Side-chain changes in a nanobody designed against RsfS

A tryptophan on a β-strand marked the binding site on the target, the ribosomal silencing factor RsfS from the Terrabacteria group. Around it lay strand leucines, acidic residues and a helical stretch rich in aromatics. The binder was a 121-residue nanobody. All structures and binding effects were computed rather than measured, and may be mistaken.

Target sequence: MTERLGQVLKALQNCLLTDIRIYDFRGFSPFFDFQILASAQNERQVHAAISHLQEGLVDEKIDHIEGLESSRWLLFDLGDILLHVLHKEEREYYQFEKLFIGREEIQVGDGTL

Starting nanobody: QVQLVETGGGLVQPGGSLRLSCAASGFTFSRYGMGWARQVPGKGLEWVSYISTGGSTYYQDSVKGRFTISRDNAKSTVYLQMNSLKPEDTAVYYCATGFSMGSGRPYFLSWGQGTQVTVSS

In silico complex, binder last:
């Protein structure tokens, strides 16, 4: 796990987001190295992720966020990491995990890098 | 298992036309936006076209008026009609699924293996 990926994960855990999944796209994606999925219980928690990520990534300004008008799905384009914070209902509807079958899932806290 | 399989690539002369097709399986096709990206030799990967779940279409400036994206949800298929082809359109073209999140630019989440398009005399 890269230092940056670990910082993002720590920030997400501090947000009380659940069902956090990390998928390794290195060697398969020309756009990004990792995708992260995280679930929120309500719309307030979805938006709270903005401040928690900004606080956890102190050396970085987060200024490329899509879906601000939605309240139920935020997409954080961190460059090498594409982070999805979804209301639990949207998480179930889209089932992005099915799109990522065949990618390696990085276990939280195993330090794989 | 999600699969995106591109067909219809090949060699064509400048000014010619090709139609790319992408057969999708393993996911609920109608819930996702679809699009095309290309890997041009000597350049990074760039998006080409996107069609939303509702049928709204988007194109990068260099292909507007020449390329047309469409989808058939009943067949789980997306198409790219490419007309008035130029040598600079030479690339590997990838079918992709993803979304435009309000900026018009798509974010592609998964893609196929690609099909070669070569525009040469």
């Amino acid at each position: 796990m890269t230092e940056r990926l670990g910082q993002v994960l720590k920030a997400l855990q501090n947000c009380l987001l659940t069902d956090i999944r990390i998928y390794d796209f290195r060697g398969f994606s020309p756009f990004f190295d990792f995708q992260i999925l995280a679930s929120a219980q309500n719309e307030r928690q979805v938006h709270a992720a903005i401040s928690h990520l900004q606080e956890g990534l102190v050396d970085e300004k987060i200024d490329h966020i899509e879906g601000l008008e939605s309240s139920r799905w935020l997409l954080f384009d961190l460059g090498d990491i594409l982070l999805h914070v979804l209301h639990k209902e949207e998480r179930e509807y889209y089932q992005f995990e099915k799109l990522f079958i065949g990618r390696e899932e990085i276990q939280v806290g195993d330090g794989t890098l | 298992q999600v699969q995106l399989v591109e067909t219809g690539g090949g060699l064509v002369q400048p000014g010619g036309s090709l139609r790319l097709s992408c057969a999708a399986s393993g996911f609920t096709f109608s819930r996702y936006g679809m699009g095309w990206a290309r890997q041009v030799p000597g350049k990074g990967l760039e998006w080409v076209s996107y069609i939303s779940t509702g049928g709204s279409t988007y194109y990068q400036d260099s292909v507007k008026g020449r390329f047309t994206i469409s989808r058939d949800n009943a067949k789980s298929t997306v198409y790219l009609q490419m007309n008035s082809l130029k040598p600079e359109d030479t690339a590997v073209y990838y079918c992709a699924t993803g979304f435009s999140m309000g900026s018009g630019r798509p974010y592609f989440l998964s893609w196929g293996q690609g099909t070669q398009v070569t525009v040469s005399s």

Residues were numbered sequentially along each chain, without an antibody numbering scheme. Initially, the binder's CDR3 lay across the target's strands, including Trp73, while CDR1 met the helical stretch from Tyr93 to Leu99. Binder framework residues Leu45 and Trp111 rested on the target loop containing Pro30 and Phe31. Each variant was built on, and compared with, the best design so far, termed the incumbent.

The Y32K, M101Y variant was predicted to bind far more weakly than the starting design. In CDR1, Tyr32 had hydrogen-bonded to the backbone of target Tyr94 and lain against Phe96 and Leu99. In CDR3, Met101 had contacted target Glu66, Trp73 and Leu75. The variant could not be placed reliably, and either a charge near hydrophobic residues or a rigid ring replacing flexible methionine could have been responsible.

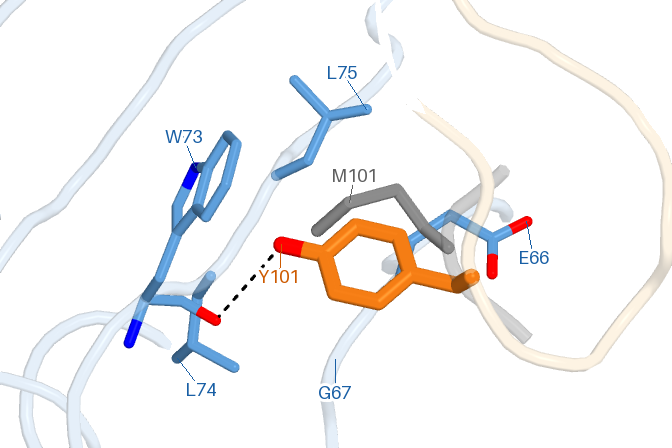
M101Y with target Glu66, Trp73 and Leu75, showing the old side chain in gray, the new in orange and the target in blue. Throughout, dashed lines are the polar contacts of just the one model drawn; the text goes by what most predictions agree on, which may be fewer bonds.

G26D and Y58R were examined together, and predicted binding was enhanced. Neither position, in CDR1 and CDR2 respectively, held a steady target contact before or after, and binder Thr97 and Leu109 lost their packing against target Leu99. The contacts did not explain the gain. This variant became the incumbent.

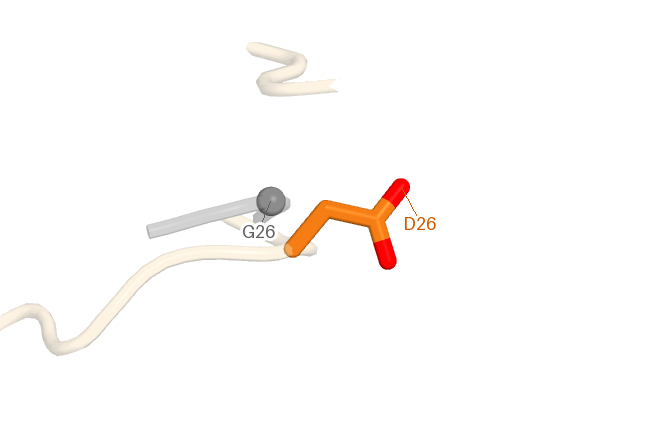
G26D, with no target residue near enough to be drawn.

The G102I, Y107W variant showed greatly reduced binding in the model. Within CDR3, Gly102 had only grazed target Glu66, whereas Tyr107 had packed against Glu66, Leu75, Asp77 and Leu82 and hydrogen-bonded to Asp77. No dependable pose emerged. Losing the tyrosine hydroxyl or stiffening the loop at the glycine may have contributed.

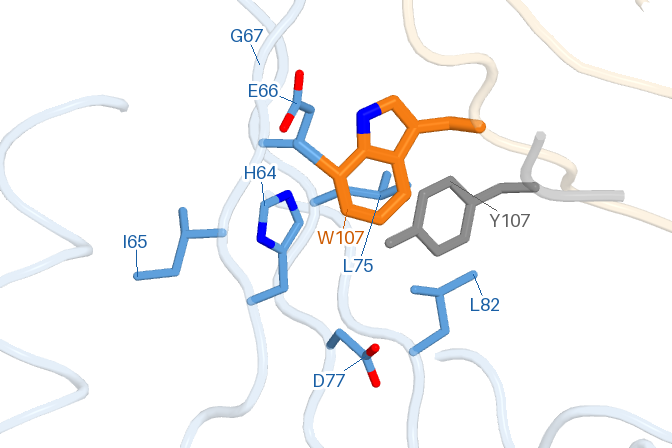
Y107W with nearby target residues, including Glu66, Leu75, Asp77 and Leu82.

With R31D and T97A, the predicted affinity was lowered. Arg31 in CDR1 had packed against target Tyr93 and hydrogen-bonded to its backbone, but the aspartate made no lasting contact. Ala97 in CDR3 packed against target Leu99, which threonine had only brushed. The pose shifted, adding contacts with target Ile101, Pro30 and Phe31 but costing binder Tyr32 its hydrogen bond and its contact with Phe96. A loosened CDR1 was a plausible cause.

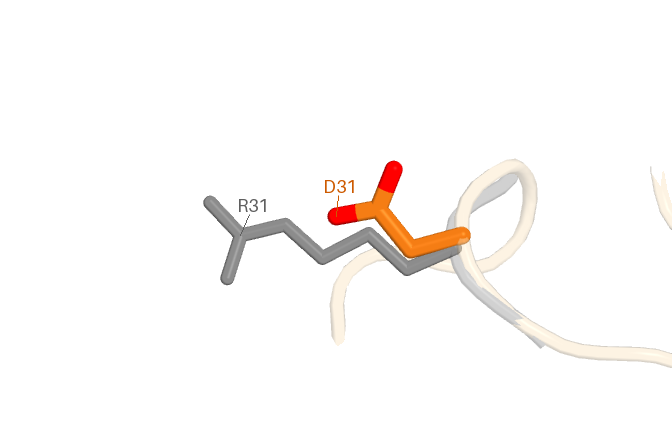
R31D, with the old binder overlaid on the new pose and no target residue close enough to draw.

Relative to the incumbent, R31N with F99Q was expected to bind worse. Asn31 still packed against target Tyr93 and formed a hydrogen bond with it. In CDR3, Phe99 had touched target Trp73, Tyr94 and Phe96, whereas glutamine reached only Trp73. Binder Tyr32 also lost Phe96, and Met101 lost Leu75. A polar amide may have suited this aromatic patch poorly, although its effect was not isolated.

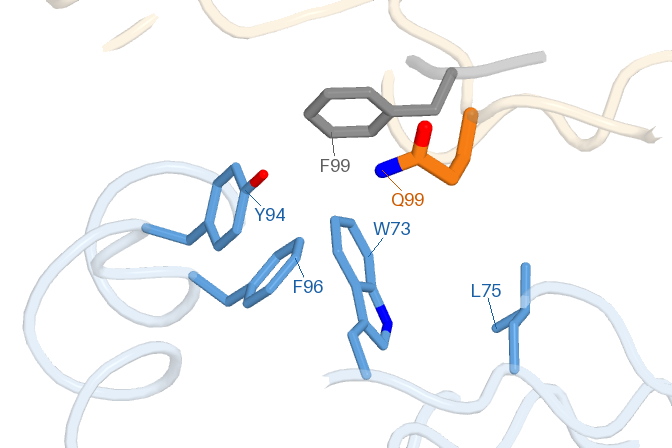
F99Q with target Trp73, Leu75, Tyr94 and Phe96.

Y107K and F108M made the nanobody a much poorer predicted binder. Binder Phe108, in CDR3, had been in marginal contact with target Phe32, so Tyr107 had more to lose. The new complex was too uncertain to interpret. Lysine could in principle pair with target Asp77, but offered no ring to cover Leu75 and Leu82.

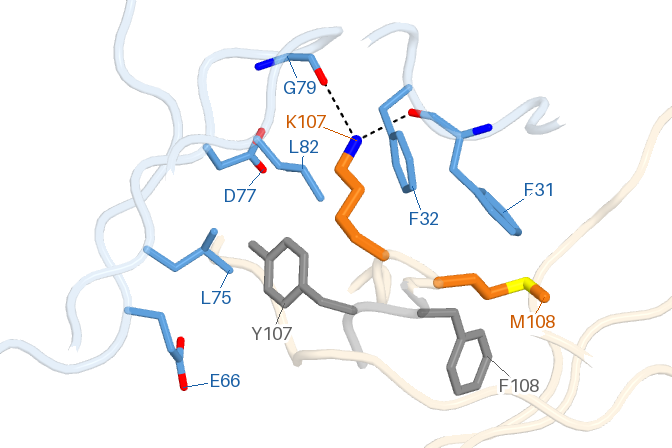
Y107K and F108M with target residues including Phe31, Phe32, Leu75, Asp77 and Leu82.

The computed effect of Y107D with S110G was a large reduction in binding. The changes removed the binder's Tyr107 ring and the hydrogen bond from Ser110, in CDR3, to the backbone of target Leu99. No trustworthy arrangement was found. An aspartate beside target Glu66 and Asp77 would probably have been repelled.

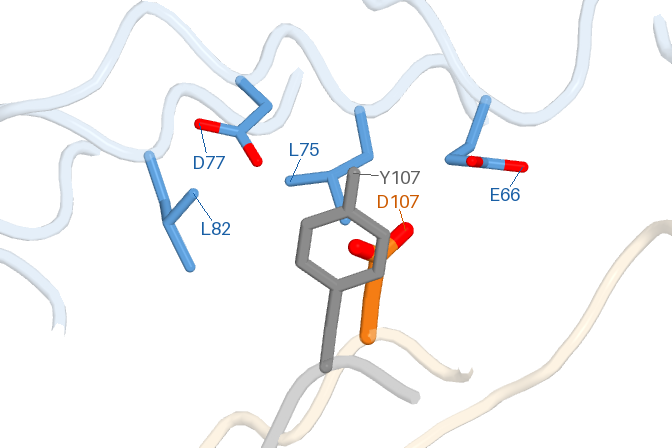
Y107D with target Glu66, Leu75, Asp77 and Leu82.

Y32S and L109H were examined next, and modelled binding was sharply diminished. Leu109 in CDR3 had packed against target His84 and Phe96, with its backbone hydrogen-bonded to Gln35. The variant's position on the target was unresolved. Both changes put more polar side chains beside target Phe96, and serine also gave up the ring of binder Tyr32, suggesting a loss of hydrophobic packing.

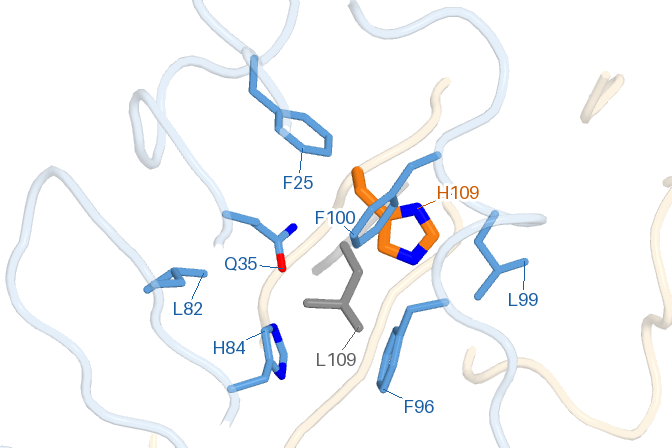
L109H with target residues including Gln35, His84, Phe96 and Leu99.

The F99Y, G102R variant showed reduced predicted binding. Binder Tyr99 hydrogen-bonded to the backbone of target Trp73 and packed against it, Glu66 and Leu75, but abandoned Tyr94 and Phe96. Arg102 formed a salt bridge with target Glu69. Elsewhere, binder Arg31 and Thr97 gained packing, while Met101, Leu109 and Trp111 lost contact with target Trp73, Phe96 and Phe31, respectively. The new polar bonds apparently did not compensate.

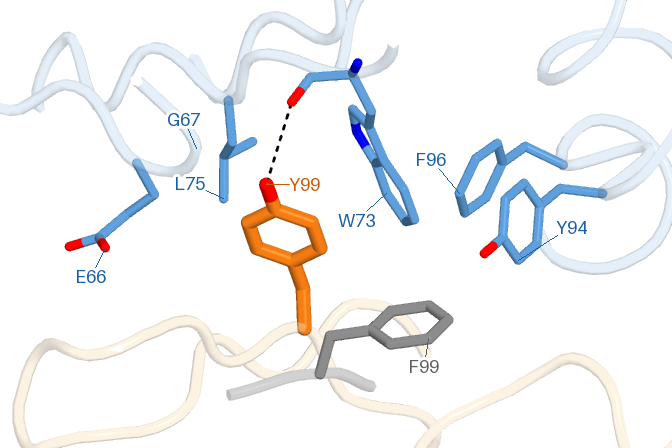
F99Y with target residues including Glu66, Trp73, Leu75, Tyr94 and Phe96.

With F99T and F108W, the computed affinity was neither appreciably raised nor lowered. Binder Thr99 kept only target Trp73, and Trp108 packed against target Phe31. Binder Met101 lost Trp73 and Leu75 but gained a backbone hydrogen bond to Glu66, while binder Gln3 bonded to the backbone of target Lys98. Gains and losses may have cancelled, and the incumbent was retained.

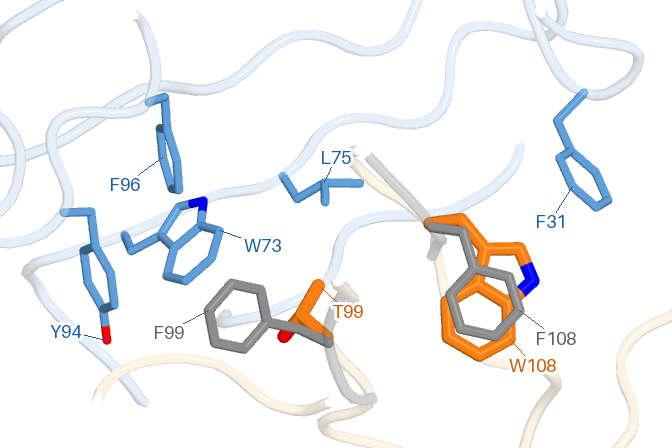
F99T and F108W with target Phe31, Trp73, Leu75, Tyr94 and Phe96.

F99Y combined with Y107K was expected to bind far worse than the incumbent. The binder's rings against target Trp73 and Leu82 were both altered, and the model gave no credible placement. Each change had already appeared in a weaker variant. Both variants carrying Lys107 lacked a reliable pose, pointing tentatively to that change.

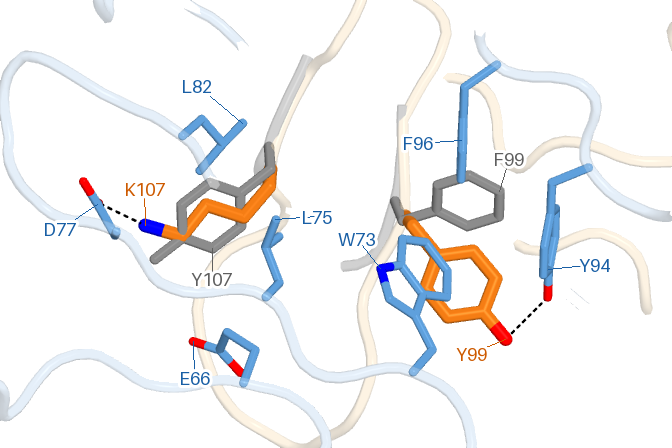
Y107K and F99Y with target residues including Trp73, Asp77, Leu82 and Phe96.

Y32P with S110G yielded a much poorer binder by prediction. The pair removed the binder side chains that had hydrogen-bonded to the backbone of target Tyr94 and Leu99, and the binding mode became uncertain. Proline could not have matched tyrosine's reach over target Phe96 and may also have distorted CDR1.

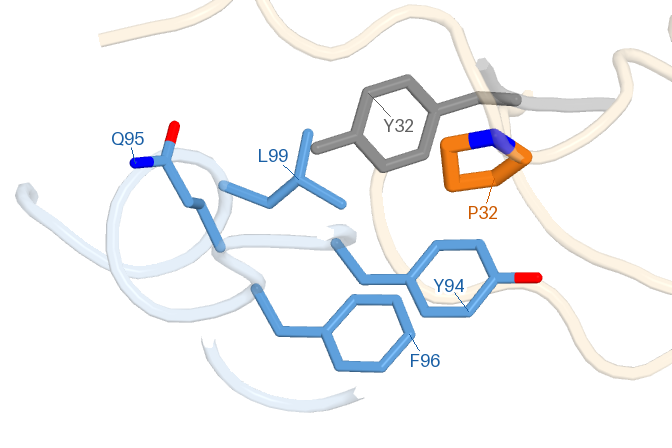
Y32P with target Tyr94, Gln95, Phe96 and Leu99.

The predicted effect of F99V with M101V was to improve binding. Binder Val99 retained target Trp73 and Phe96 but not Tyr94. Val101 kept methionine's partners, target Glu66, Trp73 and Leu75, and added Gly67. Compact, branched hydrophobic side chains may have let CDR3 settle closer to the strands, although neither change was tested alone. Both entered the new incumbent.

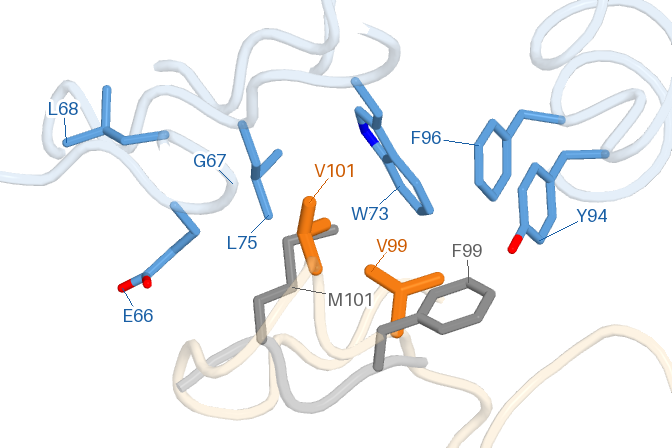
M101V and F99V with target residues including Glu66, Gly67, Trp73, Leu75 and Phe96.

When G104N and Y107W were examined, computed binding was greatly diminished. In CDR3, Asn104 lost the glycine's faint contact with target Glu66. Trp107 packed against the same target residues as tyrosine but made no hydrogen bond to Asp77. This suggested that aromatic bulk alone was insufficient, though replacing the glycine could also have strained the loop.

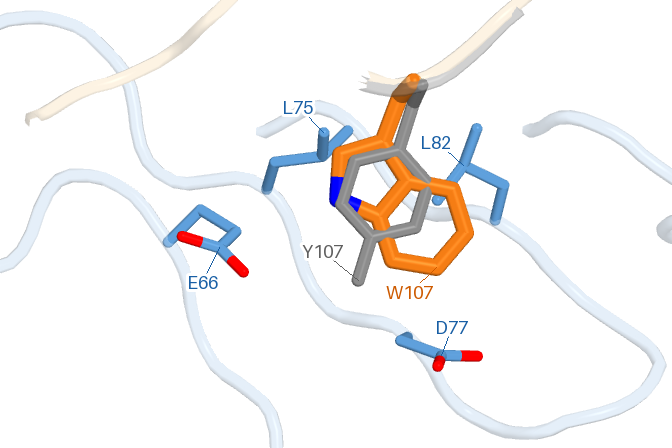
Y107W with target Glu66, Leu75, Asp77 and Leu82.

The Y32W, S103G variant showed improved binding in the model. Binder Trp32 gave up the hydrogen bond to target Tyr94 but packed against Tyr94, Phe96 and Leu99 and also reached Trp73. Gly103 in CDR3 lost serine's slight contact with target Glu69. Binder Val99 and Leu109 left Phe96, while Phe27 and Leu109 gained packing against target Lys98 and Gln35, respectively. The larger ring plausibly filled the aromatic patch better, though added loop flexibility may have helped. Both changes were carried forward.

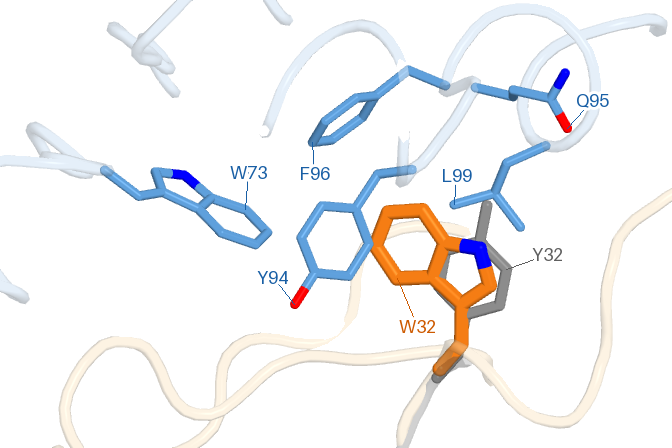
Y32W with target Trp73, Tyr94, Gln95, Phe96 and Leu99.

With T53S and F108I, the predicted affinity was lowered. Position 53 in CDR2 had no steady target contact with either side chain. Binder Ile108 packed against target Phe31, Arg31 gained contact with target Tyr94, and Trp111 hydrogen-bonded to the backbone of target Phe28. These additions left the decline unexplained.

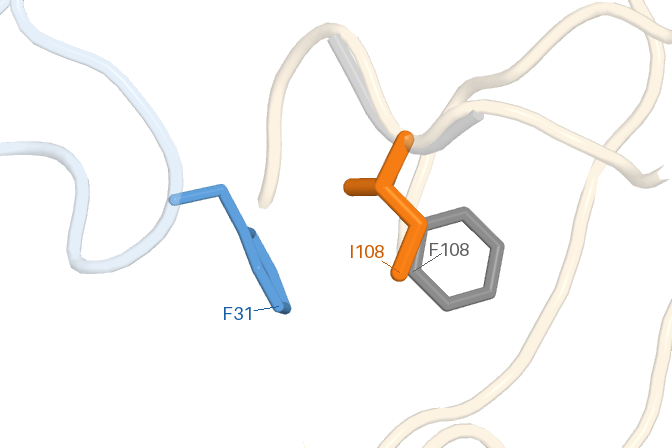
F108I with target Phe31.

Relative to the incumbent, D26W with Y107L was expected to bind worse. Binder Trp26 packed against target Ile101, which aspartate had merely skimmed. Leu107 retained only target Leu82, losing Glu66, Leu75 and the hydrogen bond to Asp77. Binder Val101 also lost Trp73 and Leu75. New contacts at the edges, from binder Gln3 and Val99, apparently could not offset the weakened hold on the strands.

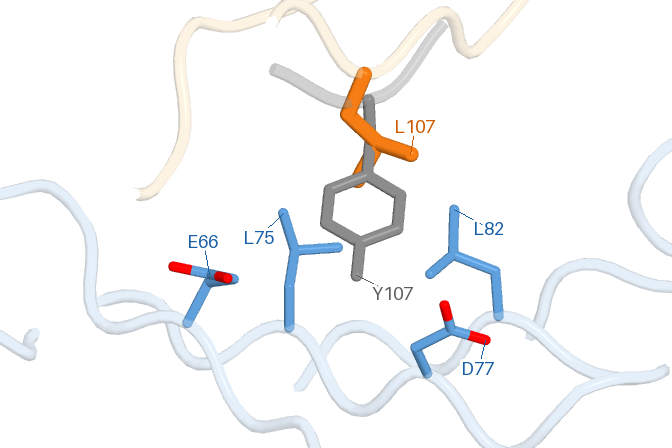
Y107L with target Glu66, Leu75, Asp77 and Leu82.

D26Y and R31T made the nanobody a roughly equivalent predicted binder. Tyr26, like aspartate, only grazed target Lys98 and Ile101. Binder Thr31 lost the hydrogen bond to target Tyr93 but packed against both Tyr93 and Tyr94, suggesting that this bond was replaceable. The incumbent was retained.

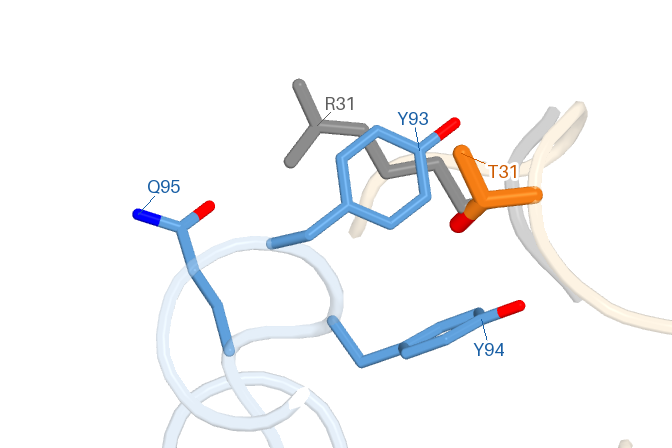
R31T with target Tyr93, Tyr94 and Gln95.

The best design overall carried G26D, Y32W, Y58R, F99V, M101V and S103G. It was predicted to bind far better than the starting nanobody, with a confidently modelled interface.

Final nanobody: QVQLVETGGGLVQPGGSLRLSCAASDFTFSRWGMGWARQVPGKGLEWVSYISTGGSTRYQDSVKGRFTISRDNAKSTVYLQMNSLKPEDTAVYYCATGVSVGGGRPYFLSWGQGTQVTVSS

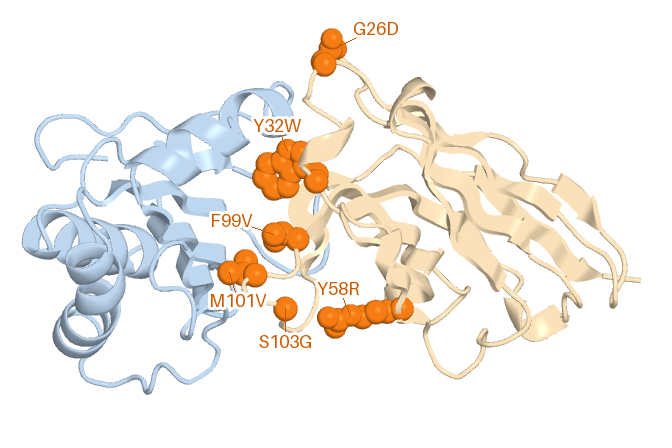
The final complex, with the target in pale blue, the binder in pale orange and side chains differing from the start as orange spheres.

The predictions favored broad hydrophobic coverage of this target with a few well-placed polar bonds, although paired changes left individual contributions uncertain. Binder position 107 called for tyrosine, whose ring covered target Leu75 and Leu82 while bonding to Asp77; every variant with tryptophan, leucine, lysine or aspartate there fared worse. Position 32 favored a large aromatic, best of all tryptophan, against target Trp73, Tyr94, Phe96 and Leu99. Positions 99 and 101 favored compact hydrophobic residues, with paired valines against target Trp73.

Supporting contacts in the final model came from binder Leu109 at target Gln35 and His84, Leu45 and Trp111 at Pro30 and Phe31, and Arg105 in a salt bridge with Asp77. Binder position 31 accepted arginine or threonine against target Tyr93. The predictions argued against lysine, serine or proline at binder position 32, against glutamine or tyrosine at 99, and against trading central packing or the Tyr107 hydrogen bond for contacts at the rim.